# Mutating a minibinder against a stress responsive alpha-beta barrel protein

The target is a stress responsive alpha-beta barrel domain protein from Gammaproteobacteria.

Target sequence: MIKGAVKRNMILHIVLFTFKKPYNWSSPVALEAEEITRNHPLHISEIRGWVCGRNVADRAVAADFVVLGMFDSQQDVAAYLVHDNHQVGVEKWKAIAEWNVVDIDLNSDLSHAYGLLQSLGIK

Starting binder: NNSDDEDENQRWIIEELILAIAILFEQRGASEELLEEFKDVVKQYGDDSLEDTIQSLIQIIIEVLQQQ

Every structure and every shift in binding described here comes from prediction, not measurement.

## Step 1: I23->A and F25->M

The binder mutations I23->A and F25->M, both in helix 1, reduce predicted binding. I23 rests against target I104 and L110, whereas alanine hardly reaches that surface. Methionine keeps the contact F25 makes with target L116, so the truncation is the likelier cause, though the pair cannot establish that.

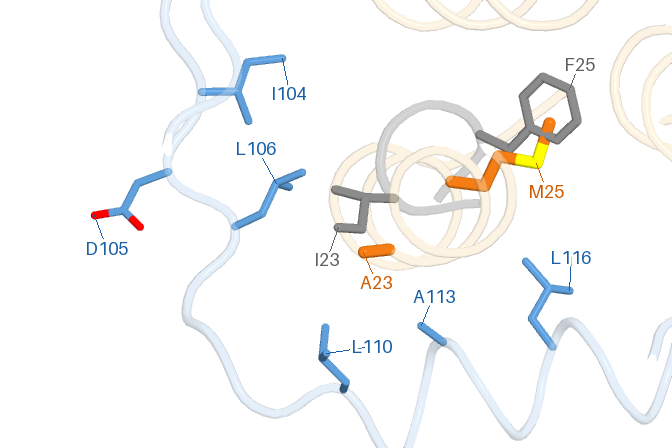
I23->A and F25->M beside target I104, L110 and L116, with old side chains gray, new ones orange and target residues blue. The close-ups each come from a single predicted structure, whose polar contacts are dashed; a bond that most other predictions lack is treated as absent in the text.

## Step 2: I61->Y

I61->Y, in helix 3, is strongly disfavored by the calculation. The isoleucine sits against target strand residues I14 and L68. With tyrosine the complex cannot be placed reliably, so I can only suspect that the ring is too large for the site.

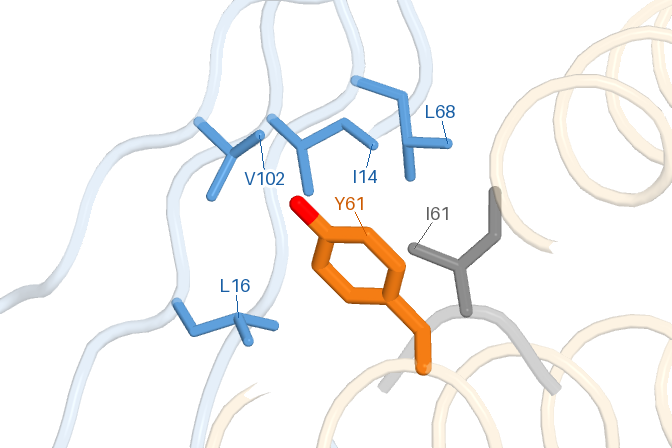
I61->Y near target I14, L16, L68 and V102.

## Step 3: I13->Y and A22->V

Together, I13->Y and A22->V are expected to reduce affinity. Tyrosine retains target V51 and M70, adding G49 and a hydrogen bond to the L68 backbone, while valine adds target L116. However, binder I18, L19 and I23 lose their respective contacts with target L117, Y114 and L110, perhaps because the extra bulk shifts helix 1.

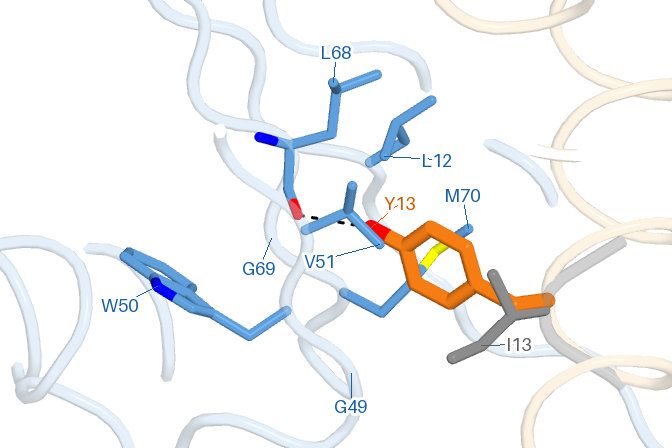
I13->Y among target G49, V51, L68 and M70.

## Step 4: A20->G and E63->D

With A20->G and E63->D, predicted binding is improved, and this design becomes the incumbent. Glycine, like alanine, only grazes target L12 and I104. Aspartate keeps the salt bridge to target R59 but gives up glutamate's packing against it. Binder L17 now reaches target M70, possibly because helix 1 settles closer without the methyl group, but neither mutation can be credited alone.

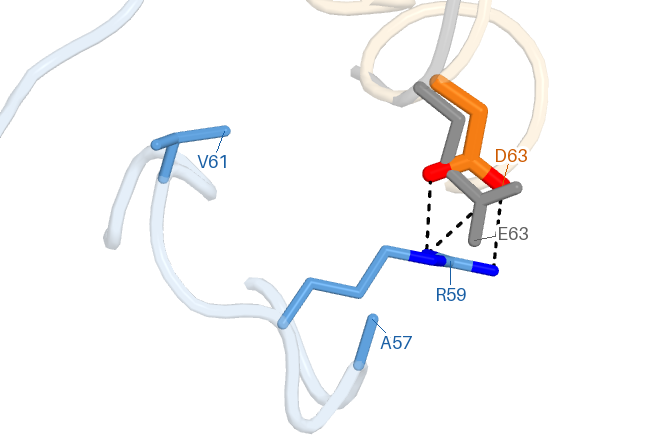
E63->D beside target A57, R59 and V61.

## Step 5: I62->H

I62->H sharply reduces predicted binding. Isoleucine lies against target N55 and V66, whereas histidine moves to the target's A62 and A63, hydrogen bonding to the latter's backbone. Binder Q66 also loses target L16, and binder E16 its salt bridge to target R8. The new bond seems a poor exchange for the aliphatic fit.

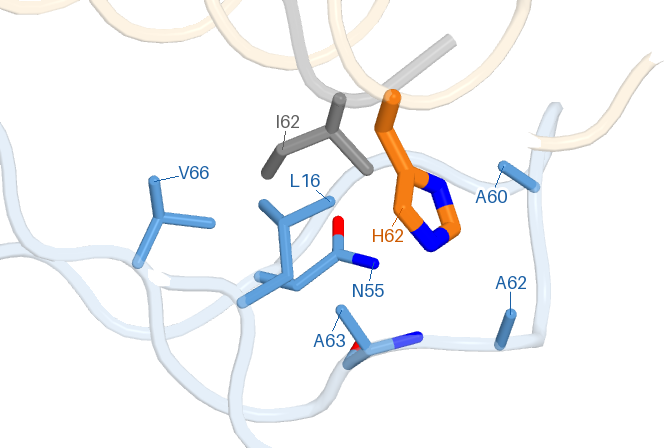
I62->H among target N55, A62, A63 and V66.

## Step 6: L19->I and L24->W

The design with L19->I and L24->W is far inferior by the score. L19 contacts target R8, L110 and Y114, but isoleucine only skims L110 and L117. Tryptophan keeps the old contact with target I104, which binder I23 now loses. Either the altered branching or the large indole could be unseating helix 1.

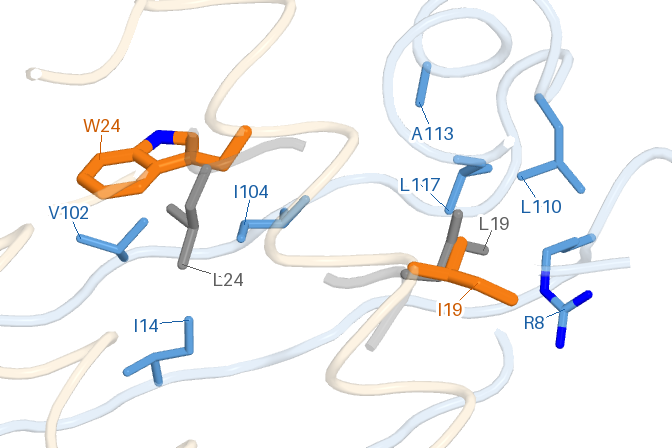
L19->I and L24->W with target R8, I104, L110 and L117.

## Step 7: I13->Q and E15->Y

The calculation disfavors I13->Q with E15->Y. Glutamine preserves the contacts with target V51 and M70 and bonds to the W50 backbone, while position 15 goes from brushing target M1 to having no stable partner. The cost may lie at binder W12, which comes away from target M10, R48 and M70.

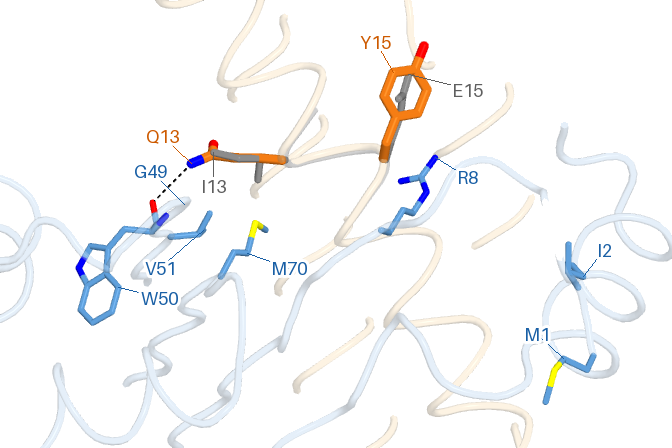
I13->Q and E15->Y with target M1, W50, V51 and M70.

## Step 8: E26->D and Q68->T

E26->D and Q68->T leave predicted binding essentially unchanged, so the incumbent stays. The shorter aspartate largely withdraws from target H112 and L116, and binder position 68 has no lasting contact either way. Glutamate's reach at 26 appears dispensable.

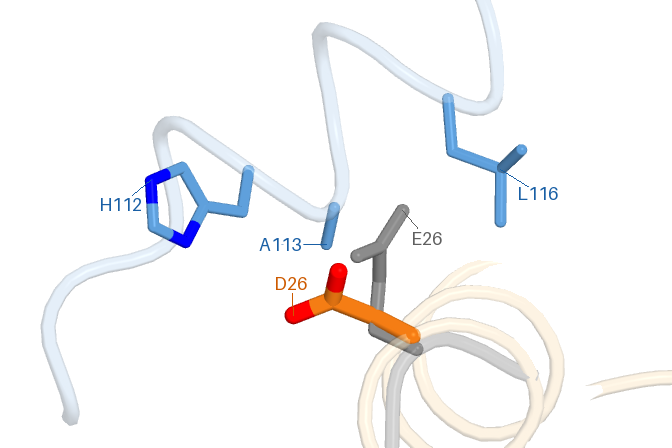
E26->D beside target H112, A113 and L116.

## Step 9: Q59->T

Q59->T is about level with the incumbent by the score and is not kept. Glutamine hydrogen bonds to target N55 and leans on A57; threonine does neither. These loop contacts may be worth little, or a new contact between binder L19 and target L106 may compensate.

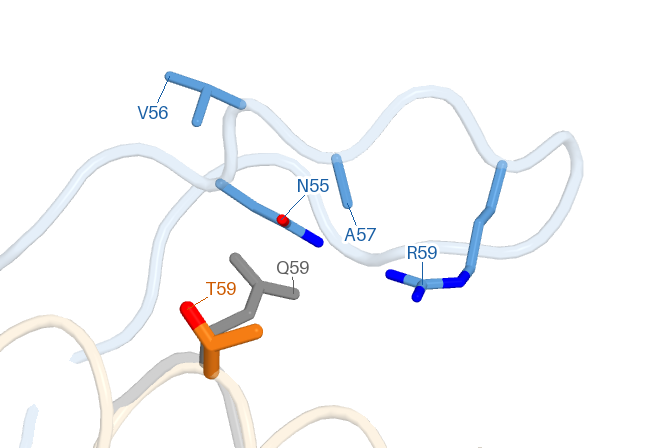
Q59->T near target N55, V56 and A57.

## Step 10: L17->F

L17->F is expected to reduce affinity. The side chain trades target M70 for L12, V51 and L68. Meanwhile binder I13 also loses M70, and binder E26 and L35 leave target L116 and L120. I read this as a ring finding room at its neighbors' expense.

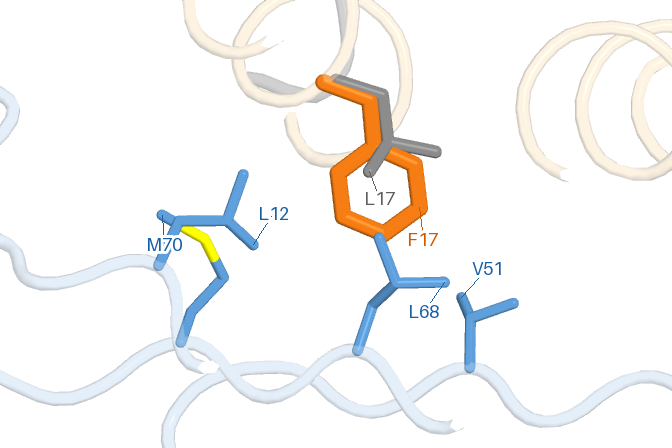
L17->F among target L12, V51, L68 and M70.

## Step 11: G20->S and I62->S

Predicted binding falls with G20->S and I62->S. Position 20 remains in marginal contact, but S62 is too short to cover target N55 and V66 as isoleucine does. Binder L19 and I23 also lose target L110 and I104, so either helix could be responsible.

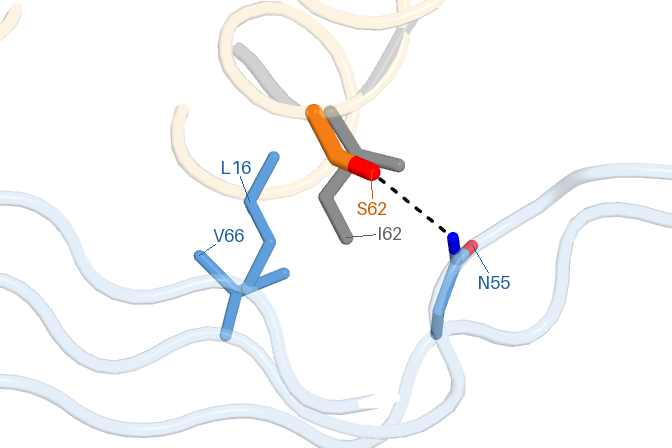
I62->S near target L16, N55 and V66.

## Step 12: R28->I and Q66->M

R28->I with Q66->M is inferior by the score. Position 28 loses only a glancing contact with target V102. Methionine still meets target L16 but shifts from A63 to A62, and it cannot make glutamine's hydrogen bond to the A63 backbone, a plausible source of the loss.

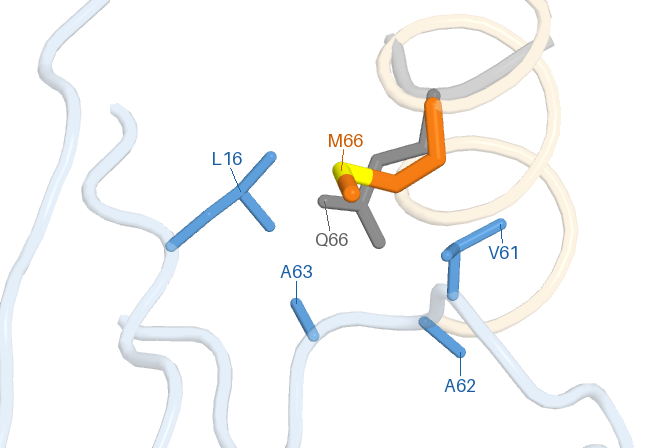
Q66->M beside target L16, A62 and A63.

## Step 13: E16->N and D47->K

E16->N and D47->K are expected to enhance affinity, and both join the incumbent. Asparagine gives up the salt bridge to target R8, keeps M70 and adds L106. Binder position 47, in a loop, has no steady partner before or after. A neutral residue may suit the nonpolar surroundings of position 16, but both mutations also make this acidic binder less negative, and their effects are not separated.

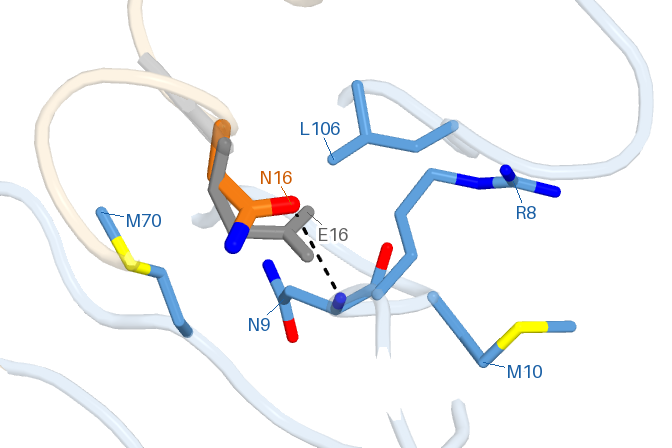
E16->N among target R8, M70 and L106.

## Step 14: F25->M

On its own, F25->M makes no appreciable difference to predicted binding and is not retained. Either side chain covers target L116, and nearby contacts merely reshuffle. Although the background has changed, this points to I23->A as the costly mutation in step 1.

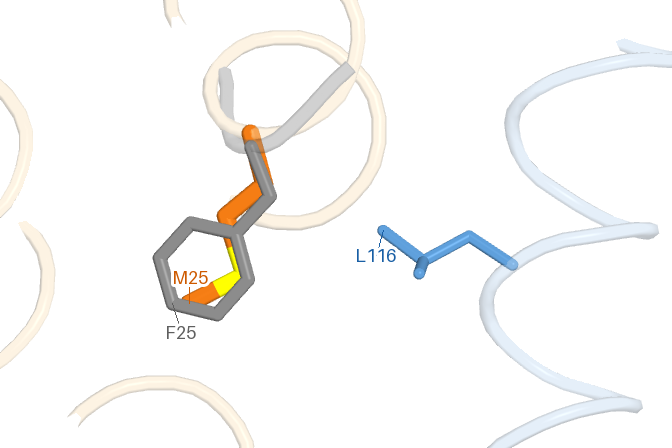
F25->M beside target L116.

## Step 15: N16->V and D63->E

The calculation is indifferent to N16->V with D63->E, and the incumbent stands. Valine holds target M70 but loses L106, while glutamate restores a salt bridge to target R59, which D63 by now scarcely reaches. Both positions may be tolerant, or the effects may cancel.

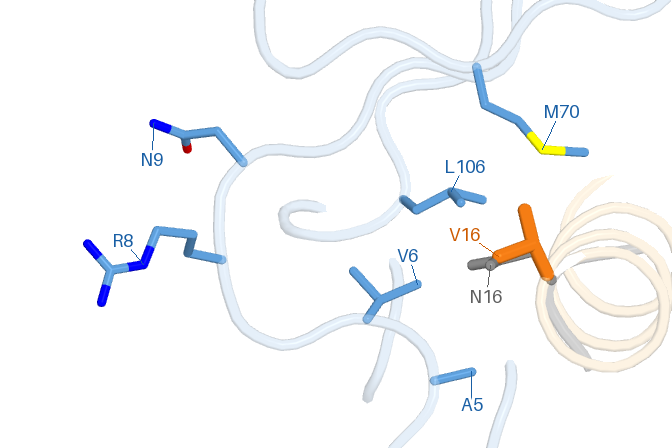
N16->V near target R8, M70 and L106.

## Step 16: I62->Y and Q66->V

I62->Y and Q66->V reduce predicted binding. Tyrosine hydrogen bonds to target N55 and the A63 backbone but abandons target V66. The binder's new valine loses glutamine's bond to A63 and most of its contact with target L16. As with histidine and serine, the decline accompanies lost packing between position 62 and target V66.

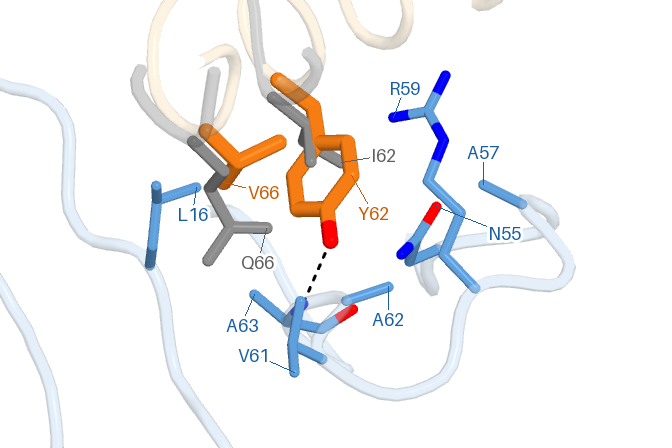
I62->Y and Q66->V with target L16, N55, A62 and A63.

## Step 17: F25->M and I61->M

Pairing F25->M with I61->M is disfavored by the calculation. Both methionines keep their predecessors' target partners, L116 for position 25 and I14 and L68 for 61. Yet binder L17 loses target L12 and M70, and binder L65 loses target I14. Since F25->M alone is neutral, I61->M is implicated, probably through a shape that disturbs adjacent packing.

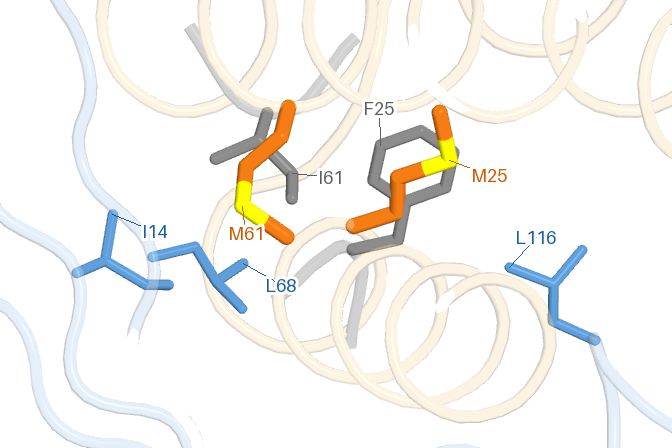
I61->M and F25->M with target I14, L68 and L116.

## Step 18: L65->W

L65->W lowers expected affinity. Leucine spans target I14, L16 and V102, whereas tryptophan misses I14. Binder I61 also leaves I14, and binder Q66 loses its bond to target A63, suggesting that the indole props helix 3 away from the strands.

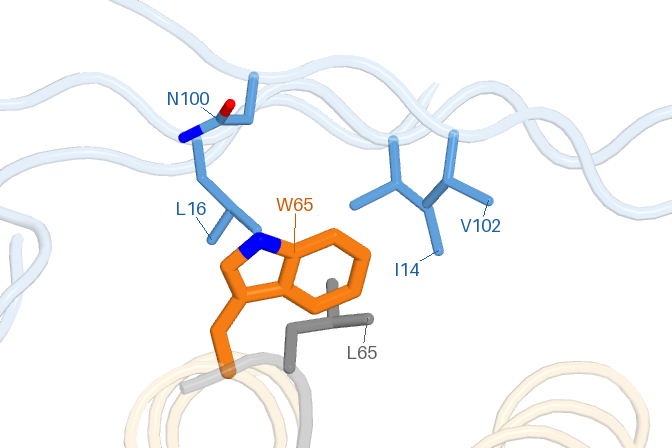
L65->W near target I14, L16 and V102.

## Step 19: I58->K

I58->K is favored by the calculation and enters the incumbent. Isoleucine contacts target V51 and L68; lysine lies along target V66 and L68 and hydrogen bonds to the R54 backbone. Binder Q59 also gains a bond to the target's V56 backbone. Lysine's methylenes apparently preserve nonpolar packing while its amine reaches a polar partner.

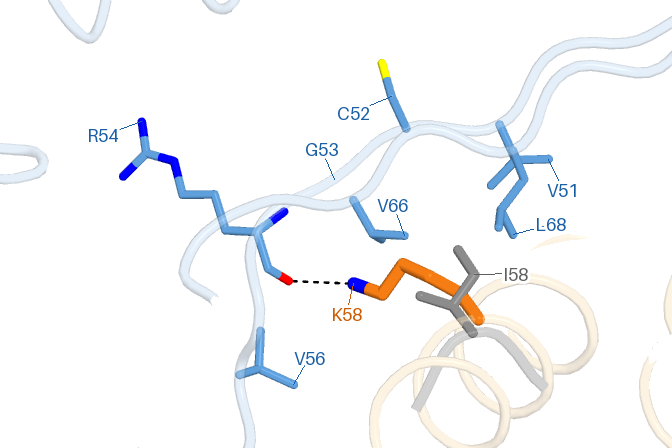
I58->K among target V51, R54, V66 and L68.

## What the target wants from a binder

The best design carries E16->N, A20->G, D47->K, I58->K and E63->D. It is far superior to the start by the score, and its interface is modelled with confidence.

Final binder: NNSDDEDENQRWIIENLILGIAILFEQRGASEELLEEFKDVVKQYGKDSLEDTIQSLKQIIIDVLQQQ

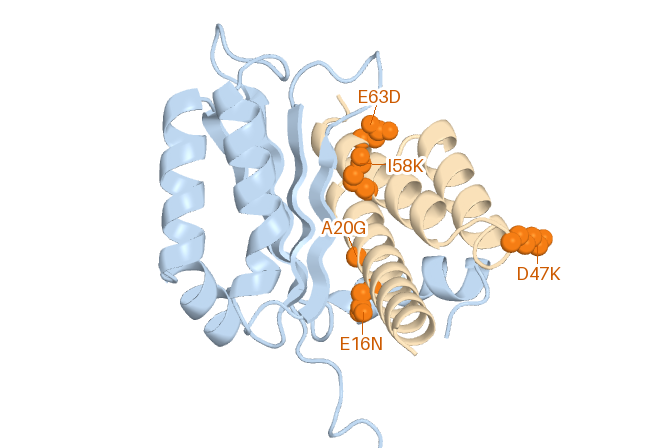
The final complex, with the target pale blue, the binder pale orange and side chains that differ from the start as orange spheres.

The predictions favor medium-sized aliphatic side chains against the target's strands. Binder I61, I62 and L65 cover target I14, L16, V66, L68 and V102, while binder I13 and L17 join W12 around target M70. Binder L19, I23 and L24 extend this surface over target I104 and L110.

Polar groups are favored where packing survives alongside them, as with binder K58 and probably Q66, which both bond to target backbone. A neutral residue at binder position 16 and glycine at 20 belong to favored designs, though only through paired mutations. Positions 25, 26 and 59 appear tolerant.

The calculation argues against rings at binder positions 17, 61, 62 and 65, methionine at 61, and probably small residues at 23 and 62. It also tends to disfavor a new hydrogen bond that comes at the price of existing nonpolar contacts.